# Reading the interface between a minibinder and NCBP

The starting design was a 70-residue helical minibinder, modelled with its second and third helices against the eukaryotic translation initiation factor NCBP from Tritrichomonadida. All structures here were predicted, and all binding outcomes were computed from them rather than measured.

Target sequence, possibly one domain of the protein: MESHPLNSPWTLYYQKQNLGDAKNEDYASSIHKIGKFDSVEDFWSYYSHLKRPNEINENIEFHIFRNDIRGMWEDEENRSGGKWILFLKKEFSPQLWEKSVLSLIGELIHEDVLGAVIAIREDTDILSFWTRHGRNQGDQSLIVVADSISKALDLPISTQLKFKQHLDTSNRDQQRRLFTYTVGQHANNQRSKRGKQSQNKQQKSKT

Starting binder: DEKEAIESLKKLAKEVKKSIKTKNVSKDERRPLFRKLLNKYFEVRKFLSPDSFPKFPSLLASIFAVVNKR

Predicted starting complex, target first:
């Protein structure tokens, strides 16, 4: 049977979020490898056996990362980077998670993105895209990456992504500010004036 | 109709792949085509039951052939 290779290997993991007693020293042991794959067939053999995000009643995280990279910011590949964060209503999580996974392994997303994590929570799921580089590359760098994510997921105008640096080397203003990307405000639509500037006239106005 | 939906996606993937080879489409130019195929996949995905799981590797391979090295 023919194997259809991916452009690079990827690894799927799960992680249990209930780490109240597990201190930082046990953090790595909470991440469990599901499998590494470099073909469509191997990907499906792992992915098809996972419960969909809306079928899970526990605080669990799924990770997909390029090569052998783990979702641990202390690791070398992640140290200088951060994550783009998107909050999901539960009804959207299965589709957006699958779209994120397929977009990553199909190389549709900017290469600075090393992987993605979906954190399954009670009311709102948290989808994060982990990057190799962070704020030290400047705002335009961050915007290009966020725009790539937004296009891959076909996110609606006005959707917000928030960037958080993993390692805090300055613990004052940058610790307290998340850099925000808003679909339609920062990309080429802003330059072409396609964004409608709808946020200036949003329907929150009450009369 | 599940079968028709799957066949429409396979047909689109085949047409895109043929166009890429005929026109020597670069990797950068393939991404919009892959995005188009992926969007079609998610339209079809809604109609697929677990009984269709054995067909997914072939279906996904058709889509990924557009952008992967083989």
């Amino acid at each position: 049977m023919e194997s259809h290779p991916l452009n690079s290997p990827w690894t799927l993991y799960y992680q249990k979020q209930n780490l109240g007693d597990a201190k930082n020293e046990d953090y790595a042991s909470s991440i469990h490898k599901i499998g590494k794959f470099d073909s469509v067939e191997d990907f499906w053999s792992y992915y098809s056996h996972l419960k969909r995000p809306n079928e899970i009643n526990e605080n669990i995280e799924f990770h997909i990362f390029r090569n052998d990279i783990r979702g641990m910011w202390e690791d070398e590949e992640n140290r200088s980077g951060g994550k783009w964060i998107l909050f999901l209503k539960k009804e959207f999580s299965p589709q957006l998670w699958e779209k994120s996974v397929l977009s990553l392994i199909g190389e549709l997303i900017h290469e600075d993105v090393l992987g993605a994590v979906i954190a399954i929570r009670e009311d709102t799921d948290i989808l994060s895209f982990w990057t190799r580089h962070g704020r030290n590359q400047g705002d335009q760098s961050l915007i290009v990456v966020a725009d790539s994510i937004s296009k891959a997921l076909d996110l609606p105008i006005s959707t917000q992504l928030k960037f958080k640096q993993h390692l805090d080397t300055s613990n004052r203003d940058q610790q307290r500010r998340l850099f925000t990307y808003t679909v339609g405000q920062h990309a080429n639509n802003q330059r072409s004036k396609r964004g409608k500037q709808s946020q200036n006239k949003q329907q929150k106005s009450k009369t | 109709d599940e079968k028709e939906a799957i066949e429409s996606l396979k047909k689109l993937a085949k047409e895109v792949k043929k166009s890429i080879k005929t026109k020597n489409v670069s990797k950068d130019e393939r991404r919009p085509l892959f995005r188009k195929l992926l969007n079609k996949y998610f339209e079809v995905r809604k109609f697929l039951s677990p009984d269709s799981f054995p067909k997914f590797p072939s279906l996904l391979a058709s889509i990924f052939a557009v952008v992967n090295k083989r």

On binder helix 2, Arg31, Phe34 and Arg35 gathered around target Leu108, while Leu38, Tyr41 and Phe42 covered target Leu102. Binder Tyr41 and Arg45 held target Glu98 by a hydrogen bond and a salt bridge, respectively. On helix 3, Phe53, Phe56, Pro57 and Leu60 surrounded target Trp44, and Phe64 lay against target Val40, Leu102, Ile105 and Gly106.

This design served as the current lead until a variant surpassed it. Every edit was made in the binder.

## Trial 1: Phe34Leu/Tyr41Lys

Phe34Leu/Tyr41Lys was predicted to fall far short of the current lead. Binder Phe34 had rested against target Gly106 and Leu108, while Tyr41 had touched Leu102 and hydrogen-bonded to Glu98. The variant could not be placed reliably, so its contacts were unknown. Losing both rings may have stripped away too much nonpolar surface, even though lysine could in principle pair with glutamate.

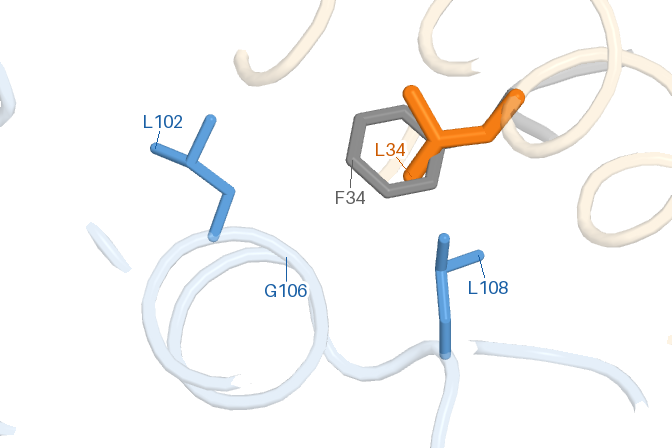
Phe34Leu near target Leu102, Gly106 and Leu108, with the old side chain gray, the new one orange and target residues blue. The close-ups each come from a single predicted structure, whose polar contacts are dashed; only those that persist from model to model count as bonds in the text.

## Trial 2: Phe56Tyr/Phe64Lys

With Phe56Tyr/Phe64Lys in the current lead, predicted binding declined sharply. No dependable bound arrangement emerged. Binder Phe56 had touched target Trp44, and tyrosine kept a ring there. The likelier culprit was Lys64, which put a charge where phenylalanine had met the nonpolar patch around target Val40 and Ile105, though neither edit was tried alone.

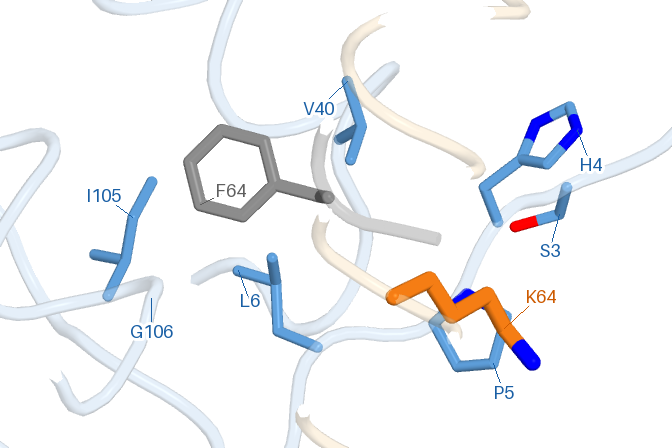
Phe64Lys, with the variant laid onto the earlier pose, near target Leu6, Val40, Ile105 and Gly106.

## Trial 3: Tyr41Gln/Ala61Ser

Tyr41Gln/Ala61Ser made the modelled hold on the target much looser. Again the binder's position was uncertain. Glutamine can hydrogen-bond but lacks the ring that Tyr41 had laid against target Leu102, and serine added polarity where Ala61 had met target His4. Both variants lacking Tyr41 fared badly, suggesting that it mattered, although each carried another edit.

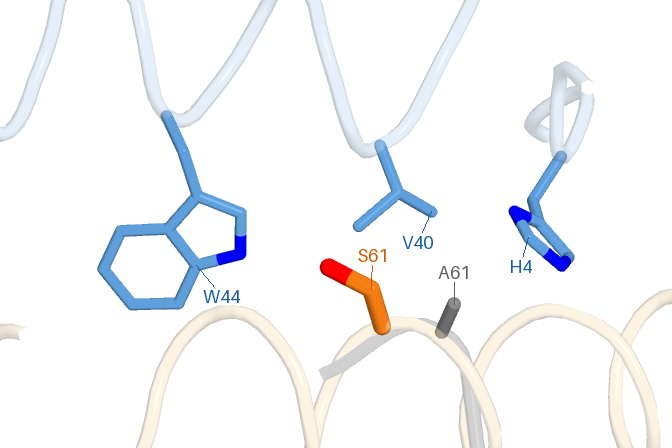
Ala61Ser beside target His4, Val40 and Trp44.

## Trial 4: Asn39His/Asn68Gln

Asn39His/Asn68Gln outperformed the current lead in predicted binding. Binder Asn39 had made no consistent contact, and histidine only grazed target Asp154. Gln68 kept the hydrogen bond to the target's Pro5 backbone but gave up asparagine's contacts with Leu6 and Asn7. Meanwhile, binder Phe64 reached target Leu6, so a fuller nonpolar fit may have helped. Both edits were carried forward in the new lead.

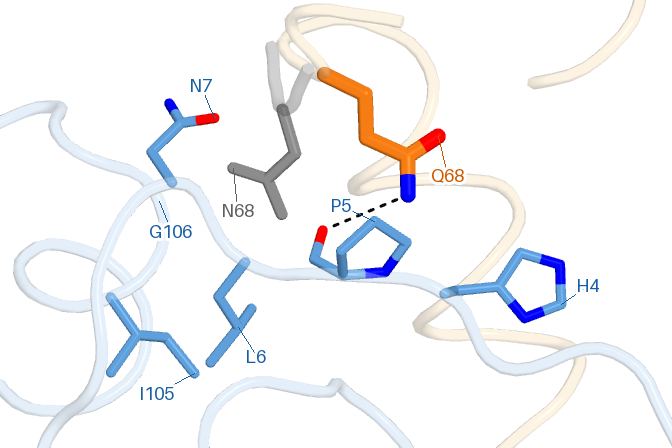
Asn68Gln near target Pro5, Leu6 and Asn7.

## Trial 5: Arg31Lys/Ala65Thr

When Arg31Lys/Ala65Thr was introduced, predicted binding declined. In the current lead, binder Arg31 leaned on target Leu108; lysine instead hydrogen-bonded to the target's Glu107 backbone. Thr65 brushed target His4, where alanine had made no lasting contact, and binder Leu60 gained target Leu102. These mixed changes offered no clear explanation, and the edits were dropped.

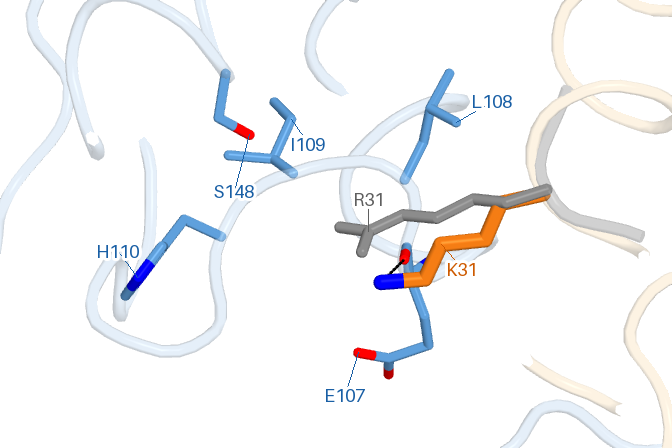
Arg31Lys near target Glu107 and Leu108.

## Trial 6: Arg31Phe/Arg45Tyr

The computed hold was far looser after Arg31Phe/Arg45Tyr. The variant had no trustworthy placement. Binder Arg31 had touched target Leu108, and Arg45 had formed a salt bridge with target Glu98. Tyrosine would remove the like-charge pairing with nearby target Arg52, but it would also forfeit that bridge, plausibly the greater cost.

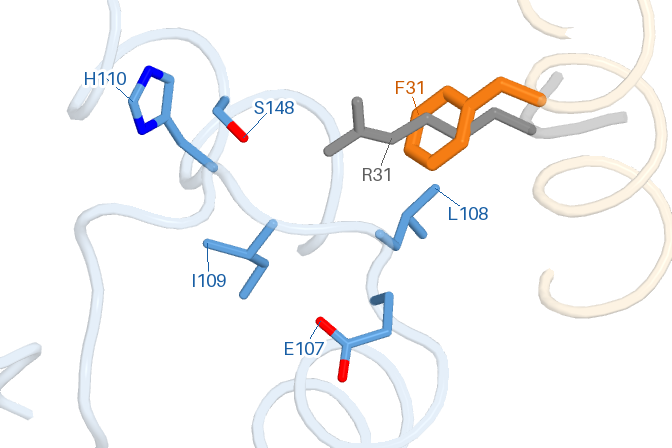
Arg31Phe, with the variant laid onto the earlier pose, near target Glu107 and Leu108.

## Trial 7: Pro32Asp/Lys46Asp

Pro32Asp/Lys46Asp was predicted to outperform the current lead. Neither original residue had engaged the target consistently, and Asp32 did not either. Asp46, however, formed a salt bridge with target Arg52 and a hydrogen bond with target Gln95. Binder Phe42 also gained side-chain contact and a backbone hydrogen bond with Gln95.

Reversing the charge near an arginine probably helped, though an indirect contribution from Asp32 could not be excluded. Both edits joined the current lead.

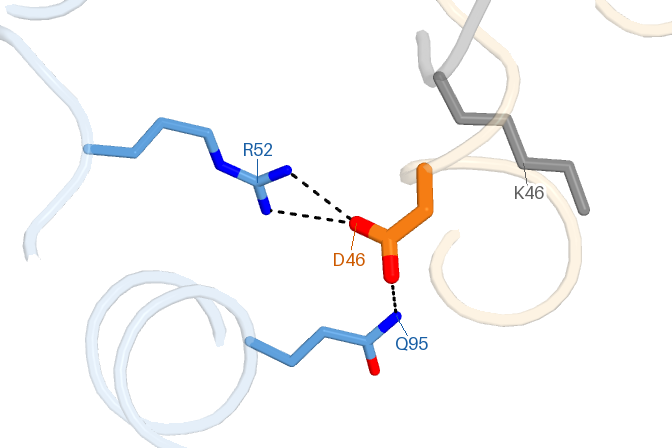
Lys46Asp beside target Arg52 and Gln95.

## Trial 8: Pro57Trp/Leu60Phe

Adding Pro57Trp/Leu60Phe caused a steep decline in predicted binding. Both original residues had touched target Trp44. Trp57 kept that contact and added target Phe43, while Phe60 shifted to target Leu102. Despite new contacts elsewhere, binder Phe42 and Phe53 lost their backbone hydrogen bonds to target Gln95 and Trp44, respectively. The larger rings may have pushed the helices out of their earlier fit.

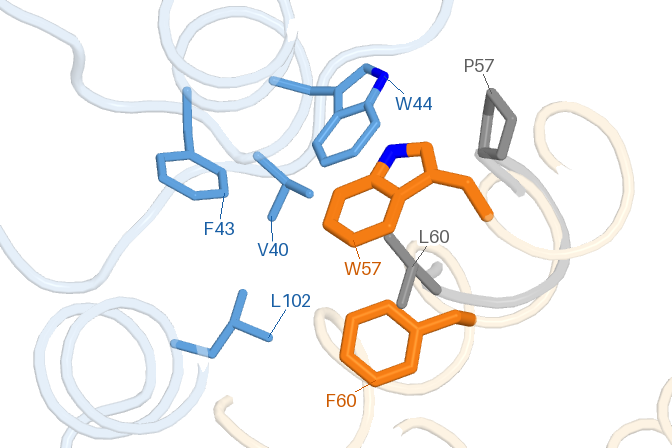
Pro57Trp/Leu60Phe, with the old binder laid onto the new pose, near target Val40, Phe43, Trp44 and Leu102.

## Trial 9: Leu38Ile/Ser62Val

Leu38Ile/Ser62Val greatly loosened the predicted hold. Isoleucine touched target Leu102 as leucine had, and position 62 stayed clear of the target. Yet binder Phe42 and Asp46 both lost their hydrogen bonds to target Gln95. Both new residues branch close to the backbone, which may have disturbed the helices enough to misalign this polar region.

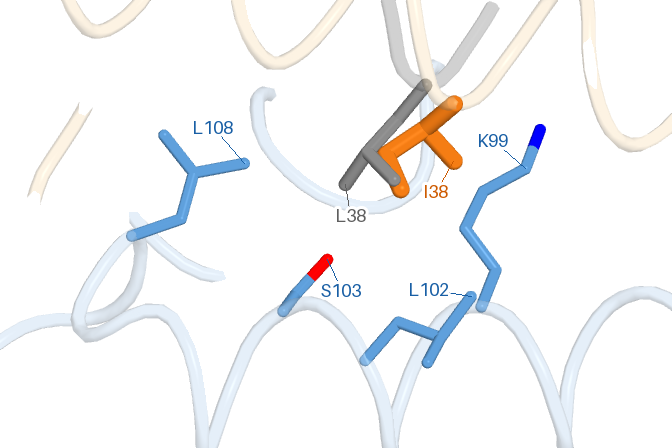
Leu38Ile near target Lys99, Leu102, Ser103 and Leu108.

## Trial 10: Arg31Lys/Val66Leu

Arg31Lys/Val66Leu ranked far below the current lead in predicted binding. This time lysine kept arginine's contact with target Leu108, although binder Arg35 lost its own. Neither valine nor leucine at 66 engaged the target. So small a change in contacts did not explain so large a drop.

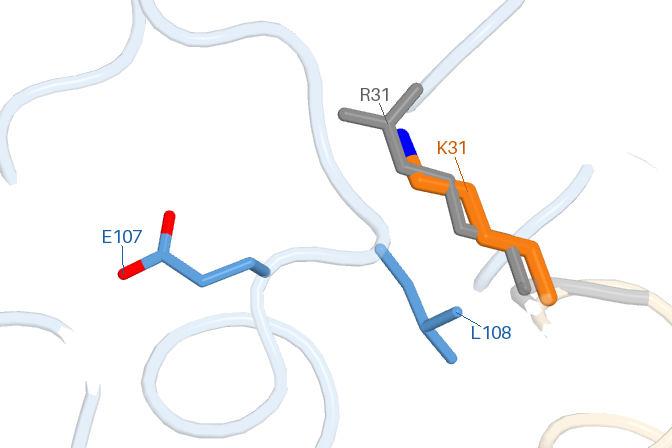
Arg31Lys beside target Glu107 and Leu108.

## Trial 11: Phe42Ser/Phe53Arg

Once Phe42Ser/Phe53Arg was introduced, modelled binding fell steeply. Binder Phe42 had spanned target Gln95, Glu98, Lys99 and Leu102, whereas serine reached only Lys99. Arg53 hydrogen-bonded to the target's Ser48 backbone but lost phenylalanine's snug contact with Trp44 and Ser48, along with the backbone bond to Trp44. Polar replacements apparently could not compensate for the broad surfaces of these rings.

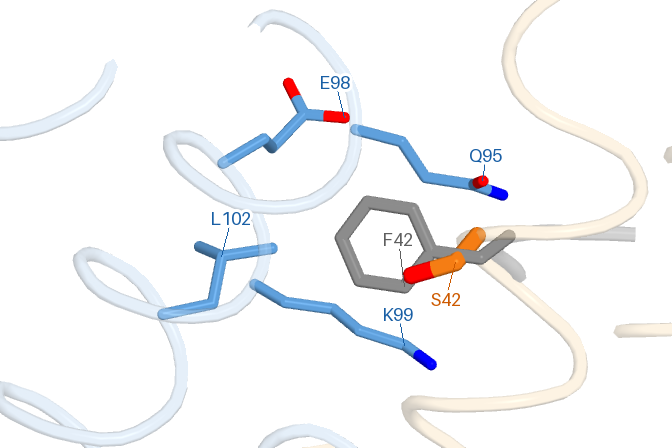
Phe42Ser near target Gln95, Glu98, Lys99 and Leu102.

## Trial 12: Arg31Lys/Phe42Val

After Arg31Lys/Phe42Val, the expected hold was much looser. Lys31 still touched target Leu108. Val42 retained target Gln95 and Lys99 but lost Glu98, Leu102 and the backbone bond to Gln95. Binder Tyr41 also lost its hydrogen bond to target Glu98. Like serine, valine seemed too short to replace phenylalanine. However, Lys31 had appeared in other losing variants and may have shared the blame.

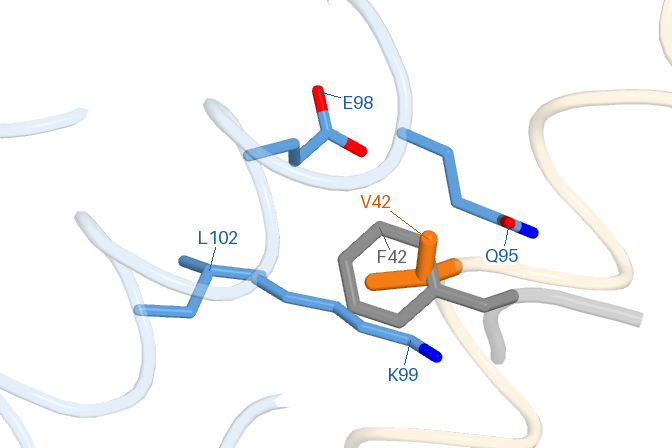
Phe42Val near target Gln95, Glu98, Lys99 and Leu102.

## Trial 13: Arg45Lys/Phe64Trp

Arg45Lys/Phe64Trp was predicted to underperform the current lead by a wide margin. Lys45 preserved the salt bridge to target Glu98 but lay less closely against it. Trp64 kept phenylalanine's partners except target Leu102. Binder Asp46 lost its links to target Arg52 and Gln95, and Phe42 lost its bond to Gln95. Keeping charge and aromatic character was not enough, perhaps because side-chain shape also set the helices' position.

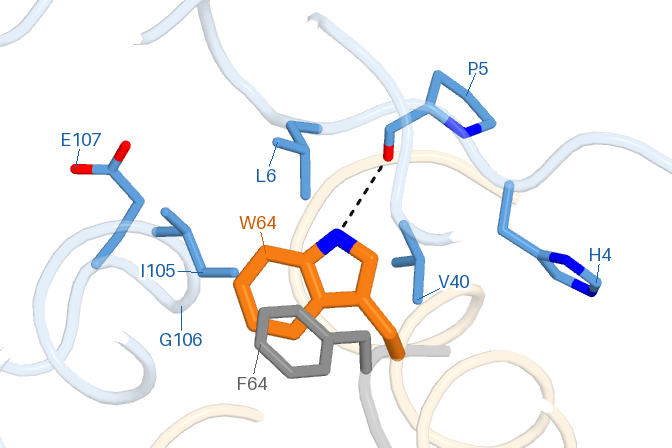
Phe64Trp near target Leu6, Val40, Ile105 and Gly106.

## Trial 14: Phe53Met/Leu60His

With Phe53Met/Leu60His in place, computed binding declined greatly. Met53 still touched target Trp44 but lost the backbone bond to it and the contact with target Ser48. His60 kept Trp44 and added target Leu102, while binder Phe42 lost its bond to target Gln95. A flexible chain at 53 and a polar ring at 60 probably suited this largely nonpolar surface less well.

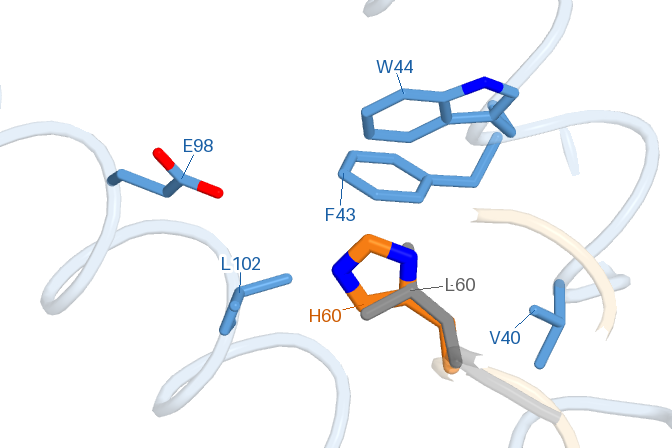
Leu60His near target Phe43, Trp44 and Leu102.

## Trial 15: Arg45Ile/Ala61Gly

Arg45Ile/Ala61Gly left the predicted hold far looser. Ile45 only skimmed target Glu98, giving up arginine's salt bridge, and binder Asp46 lost its bridge to target Arg52. Gly61 traded alanine's contact with target His4 for a backbone hydrogen bond. The lost charge pairs and glycine's tendency to destabilize helices were both plausible causes.

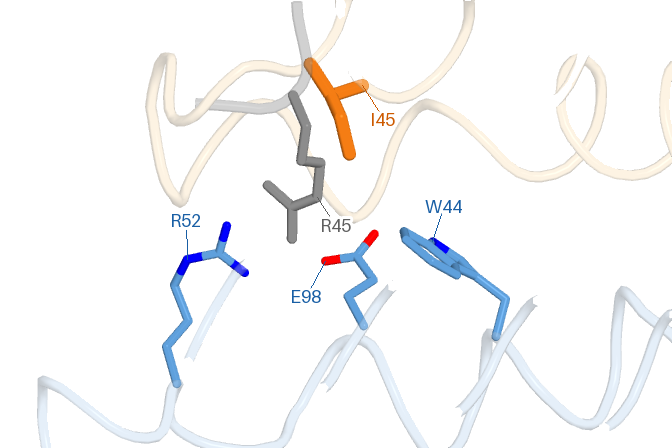
Arg45Ile near target Trp44, Arg52 and Glu98.

## The resulting design

The best design came from trial 7 and carried Pro32Asp/Asn39His/Lys46Asp/Asn68Gln. It had a confidently modelled interface and was predicted to bind far better than the start.

Final binder: DEKEAIESLKKLAKEVKKSIKTKNVSKDERRDLFRKLLHKYFEVRDFLSPDSFPKFPSLLASIFAVVQKR

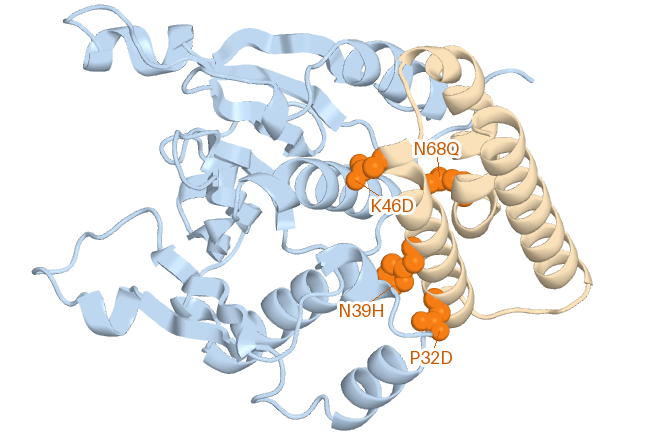
The whole final complex, with the target pale blue, the binder pale orange and side chains that differ from the start as orange spheres.

## What the target wants from a binder

The predictions favored a closely fitted nonpolar core. Binder Leu38, Tyr41, Phe42 and Phe64 covered target Leu102, with Phe64 extending to the patch around Val40 and Ile105. Binder Phe53, Phe56, Pro57 and Leu60 enclosed target Trp44, while Arg31, Phe34 and Arg35 flanked target Leu108.

Beside that core, they favored complementary polar groups: tyrosine at 41 and arginine at 45 for target Glu98, and aspartate at 46 for target Arg52 and Gln95. Both improvements came from editing peripheral positions while leaving the core residues intact.

The predictions argued against shrinking the core's rings, putting polar or charged groups in their place, adding bulk at 57, 60 or 64, and replacing Arg31 or Arg45. Because edits always came in pairs, these preferences for individual positions remained inferences.